# Fitting a minibinder to a Fido domain

The target is a Fido domain-containing protein from Lactobacillales. The site is a mostly helical surface, bordered by loops and the start of the chain, and the binder is a 77-residue helical miniprotein.

Target sequence: MNFLTENNLITINAYLIQRYSPGEDVGVKVPEALDMTVNSVHTSLFGEEMYPTLFDKSAVLFINLIKKHCFYNANKRTAYHALATFLQMNNYEILLETDDAVEFCVMVATWDDEFDILKKKVRNTIKDNSKALDV

Starting binder: MSKEERKAQNNEIFYKVQKTKFKDEPEVLKLLKLLSTGDYTAEDLEKFLKDNPDLSDSVKDIVQQTIKAVKKYDAAR

Every structure and binding effect here comes from computation, not experiment. Each mutant is compared with the parent sequence, meaning the best design so far.

## Helices 1 and 2 and their neighbors

Q: What comes of I to M at position 13 plus R to H at position 77?

A: The predicted effect is neutral, and the parent stays. Binder M13 keeps isoleucine's contact with target M89 and also reaches N2. Binder H77 rests against target P31, giving up arginine's salt bridge to D35.

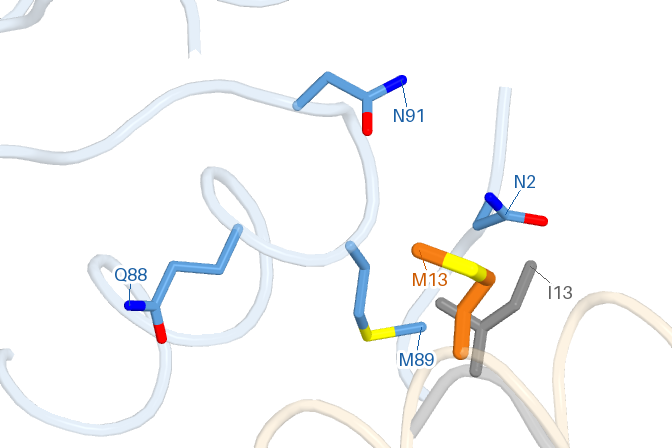
I to M at position 13 near target N2 and M89, with the old side chain gray, the new one orange and target residues blue. In every panel, a dashed line is a polar contact in that particular model; the text follows the consensus of the predictions, so the two can differ.

Q: How does V to I at position 28 fare?

A: It is level with the parent by the score and is not kept. Both side chains lie against target Y15, and the extra carbon finds no new partner.

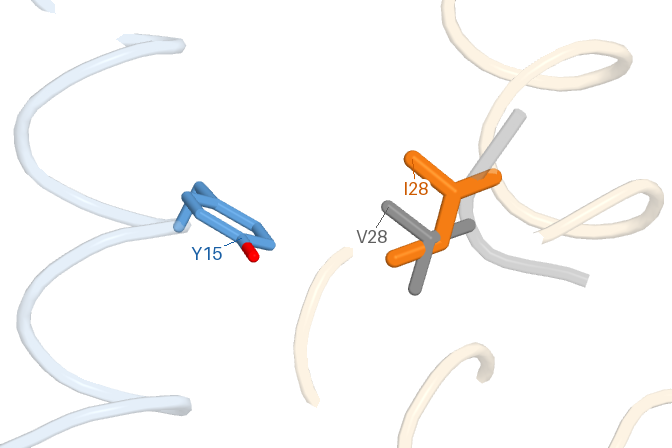
V to I at position 28, beside target Y15.

Q: What about Q to H at position 18 with E to W at position 25?

A: Predicted binding is weaker. In the parent, binder Q18 hydrogen-bonds to target H81 and T85, while binder E25 hydrogen-bonds to Y15 and pairs with R19. The mutant cannot be placed reliably, so disruption of these polar links is only a plausible cause.

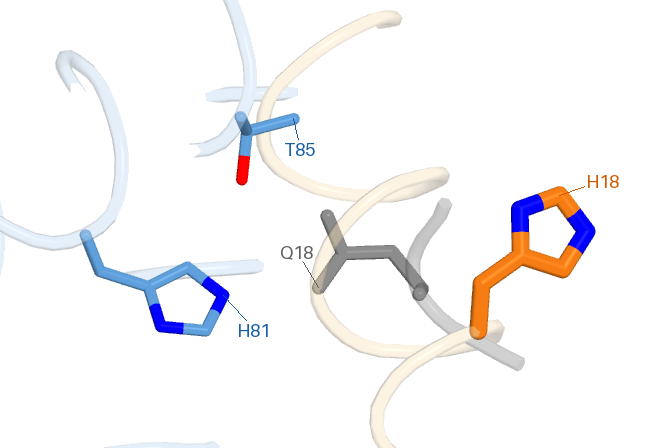
Q to H at position 18, overlaid on the parent's pose, with target H81 and T85.

Q: And G to N at position 38 with I to A at position 62?

A: The pair is predicted to be neutral and is dropped. The binder's backbone hydrogen bond from position 38 to target N7 disappears. The small A62 still touches target Q18 but no longer reaches A14. Both losses seem tolerable.

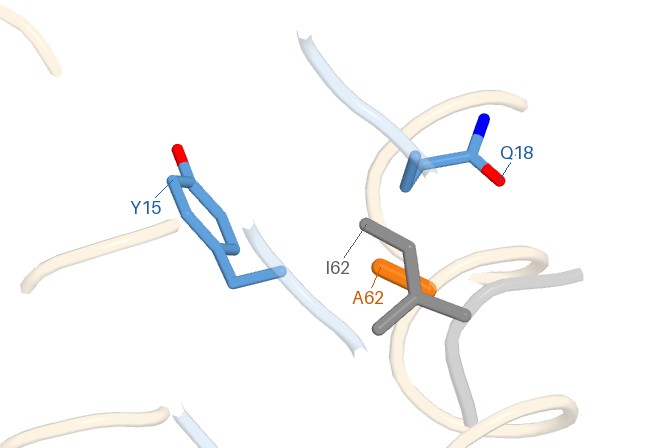
I to A at position 62, with target Y15 and Q18.

Q: What follows from N to T at position 10 and Q to K at position 18?

A: This mutant is inferior by the score, and its binding geometry is uncertain. Binder N10 only grazes target N2, F3 and M89, whereas binder Q18 makes hydrogen bonds. Lysine cannot accept these as an amide can, which may matter, but neither substitution is tested alone.

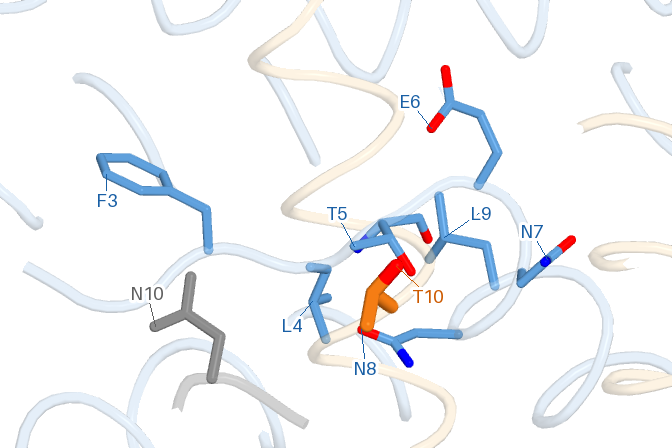
N to T at position 10, overlaid on the parent's pose, near target residues F3 through L9.

Q: How do F to L at position 22 and D to F at position 61 perform?

A: The predicted effect is negative, with no dependable model of the complex. Binder F22 sets its ring against target Y15 and H81, which leucine may cover less well. Binder D61 has no consistent target partner, so contacts cannot explain any part it plays.

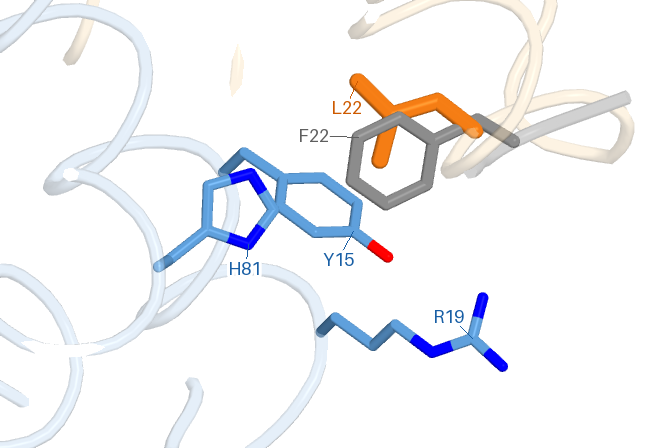
F to L at position 22, with target Y15, R19 and H81.

Q: What happens with V to M at position 17 and D to L at position 61?

A: They are predicted to be deleterious, and no clear arrangement emerges. Binder V17 nestles against target T85, Q88 and M89, where methionine may be too long. However, this mutant also makes position 61 hydrophobic, like the previous one, so the cause could lie there.

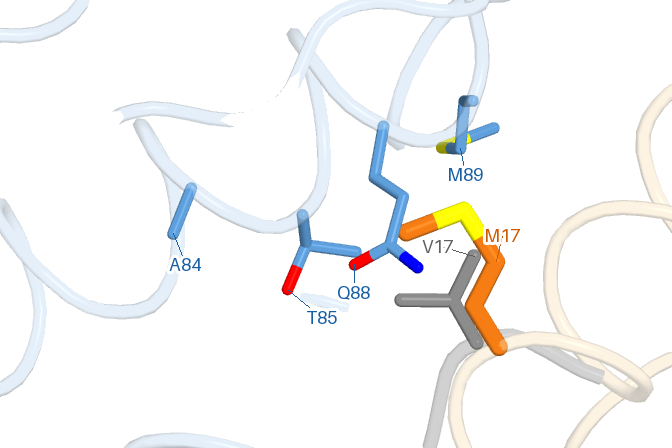
V to M at position 17, with target T85, Q88 and M89.

Q: Does K to R at position 21 change anything?

A: Predicted binding is about the same, so lysine stays. Binder R21 trades contact with target H81 for a hydrogen bond to T85. Meanwhile binder Q18 loses its hydrogen bonds and F14 loses target I12, so gains and losses may cancel.

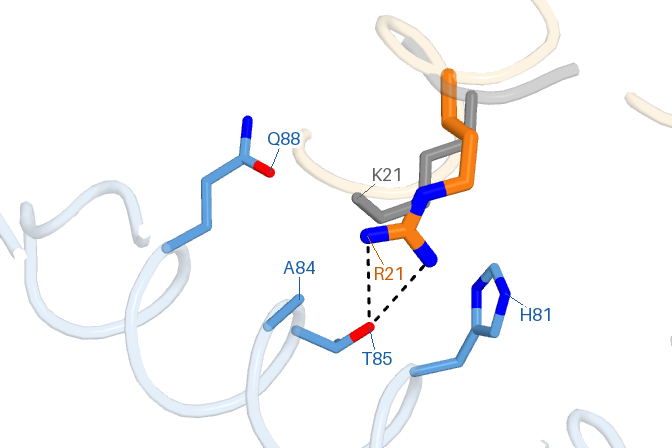
K to R at position 21, with target H81, T85 and Q88.

## Loop position 40, helix 4 and the aromatic contacts

Q: What does Y to L at position 40 do?

A: The predicted effect is neutral, and the parent stands. Binder Y40 lies on target N7 and hydrogen-bonds to its backbone and to T11. Leucine lacks the hydroxyl and merely brushes N7, and binder G38 loses its bond to N7 too. The contacts do not explain why this costs so little.

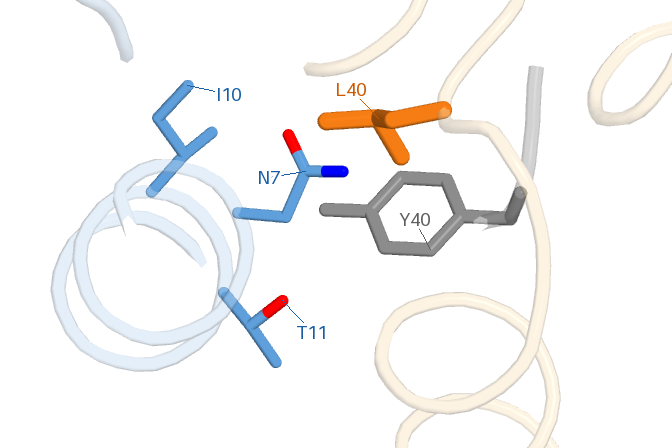
Y to L at position 40, with target N7, I10 and T11.

Q: What is the result of Q to F at position 65 with Y to N at position 73?

A: Weaker binding is predicted, and the binder's placement becomes unclear. In the parent, binder Q65 touches target V26, and binder Y73 spreads across E6, I10, V28, P31 and L34. Asparagine is probably too small for this largely nonpolar patch, though F65 could also be responsible.

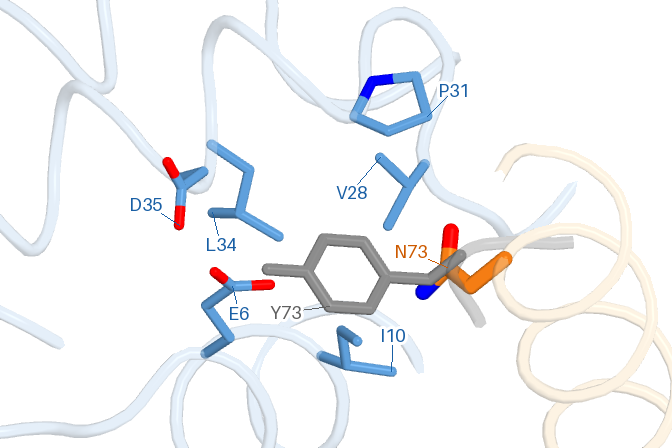
Y to N at position 73, with target E6, I10, V28, P31 and L34.

Q: How about A to V at position 69?

A: It ties with the parent by the score and is set aside. Alanine skims the surface, while valine sits against target I10, V26 and G27. There is apparently room here, but filling it brings no clear reward.

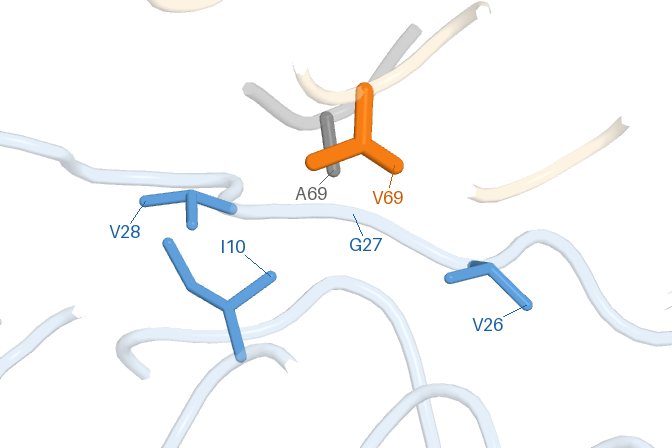
A to V at position 69, with target I10, V26, G27 and V28.

Q: What comes of F to I at position 14 and S to W at position 58?

A: The combination is predicted to be deleterious and yields no trustworthy structure. Binder F14 occupies a mostly hydrophobic patch formed by target L4, N8, I12, T85 and M89. Isoleucine may underfill it, or tryptophan may crowd target Q18, which binder S58 only just reaches.

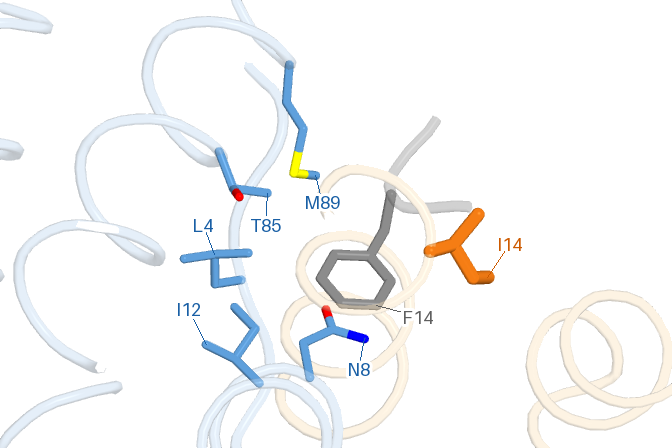
F to I at position 14, overlaid on the parent's pose, with target L4, N8, I12, T85 and M89.

Q: And Y to R at position 40?

A: Predicted binding is essentially unchanged, and tyrosine remains. Like leucine, arginine hardly meets target N7. Elsewhere, binder N11 gains a hydrogen bond to target N8, and binder F22 leaves H81. Position 40 appears tolerant of quite different side chains.

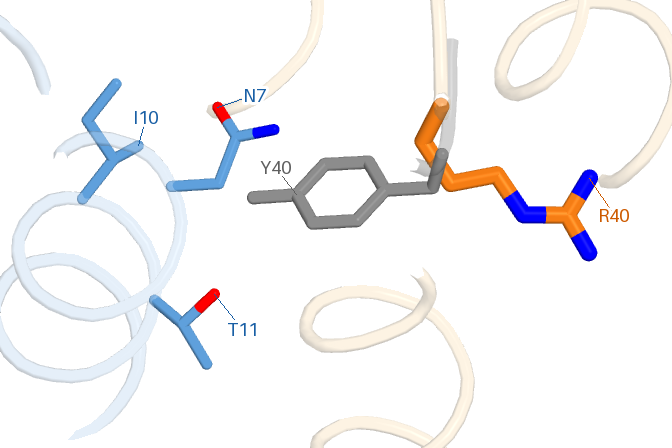
Y to R at position 40, with target N7, I10 and T11.

## The target's N terminus and the patch around P31

Q: What does I to D at position 13 do?

A: Predicted binding is far stronger, and this mutant becomes the parent. Binder D13 gives up isoleucine's contact with target M89 and hydrogen-bonds to N2. Methionine also reached N2, without a gain in its mutant, which suggests that the carboxylate's polar bond is what counts.

The interface shifts as well. Binder G38 and Y40 gain backbone hydrogen bonds to target T5 and N7, respectively, and Y73 bonds to D35. Binder E25 loses its hydrogen bond to target Y15, V28 leaves Y15, and F22 leaves H81. This reseating may contribute.

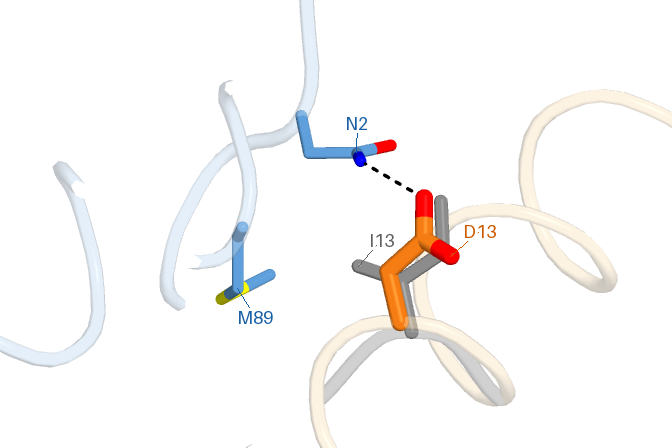
I to D at position 13, with target N2 and M89.

Q: How do T to L at position 66 and Y to H at position 73 fare?

A: The mutant is superior by the score, and both substitutions carry forward. Binder T66 scarcely meets target A14, but leucine settles onto both I10 and A14, a natural nonpolar match. Binder H73 keeps a ring against target I10, V28 and P31, lets go of L34 and D35, and hydrogen-bonds to E6. Binder R77 also pairs with E6, and I62 contacts A14. Either substitution, or both, could supply the gain.

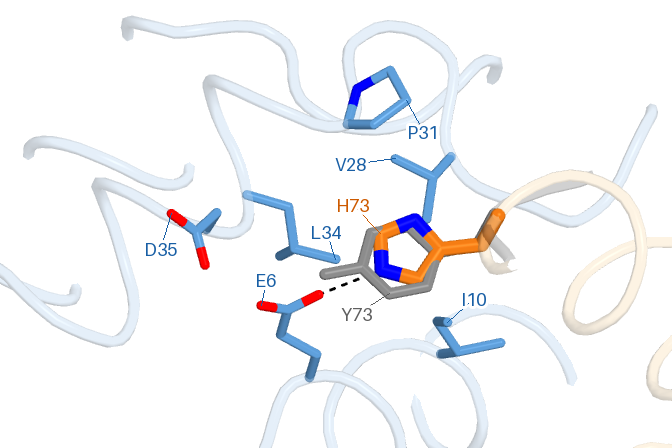
Y to H at position 73, with target E6, I10, V28, P31, L34 and D35.

Q: What about Q to K at position 9 with A to Y at position 76?

A: The predicted effect is positive, and both are kept. Binder position 9 only grazes target N2 before and after. Binder Y76 extends alanine's contact with target P31 to include E32. Aromatic rings pack well on proline, making tyrosine the likelier contributor, although it is not tested alone.

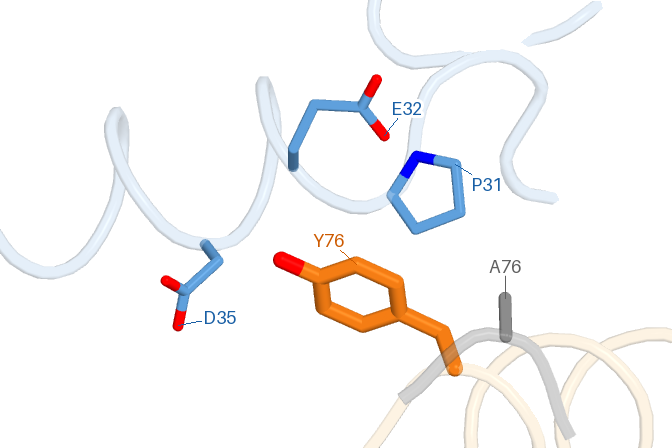
A to Y at position 76, with target P31, E32 and D35.

## What this target wants

The best design carries K9, D13, L66, H73 and Y76. It is far superior to the start by the score, and its interface is modelled with confidence.

Final binder: MSKEERKAKNNEDFYKVQKTKFKDEPEVLKLLKLLSTGDYTAEDLEKFLKDNPDLSDSVKDIVQQLIKAVKKHDAYR

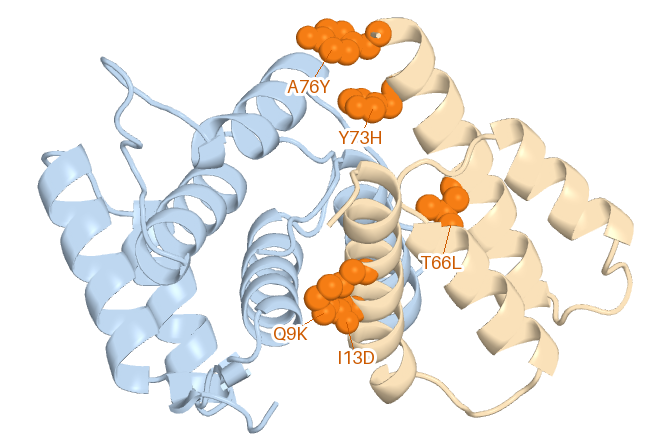
The whole final complex, with the target pale blue, the binder pale orange and side chains that differ from the start as orange spheres.

The predictions most clearly favor aspartate at binder position 13, hydrogen-bonding to target N2. Beside it, they favor retaining aromatic F14 and compact V17 against target T85 and M89, the Q18 amide at T85, and the F22 ring on Y15.

On helix 4, they favor leucine at position 66 over target I10 and A14, a hydrogen-bonding ring at 73 between E6 and P31, and an aromatic at 76 on P31. Binder R77 adds a salt bridge to target E6. Positions 21, 28, 40 and 69 look more forgiving.

The predictions argue against shrinking F14 or F22, putting asparagine at 73, lengthening V17, replacing Q18 or making D61 hydrophobic. Each of these warnings comes from double mutants, so it remains tentative.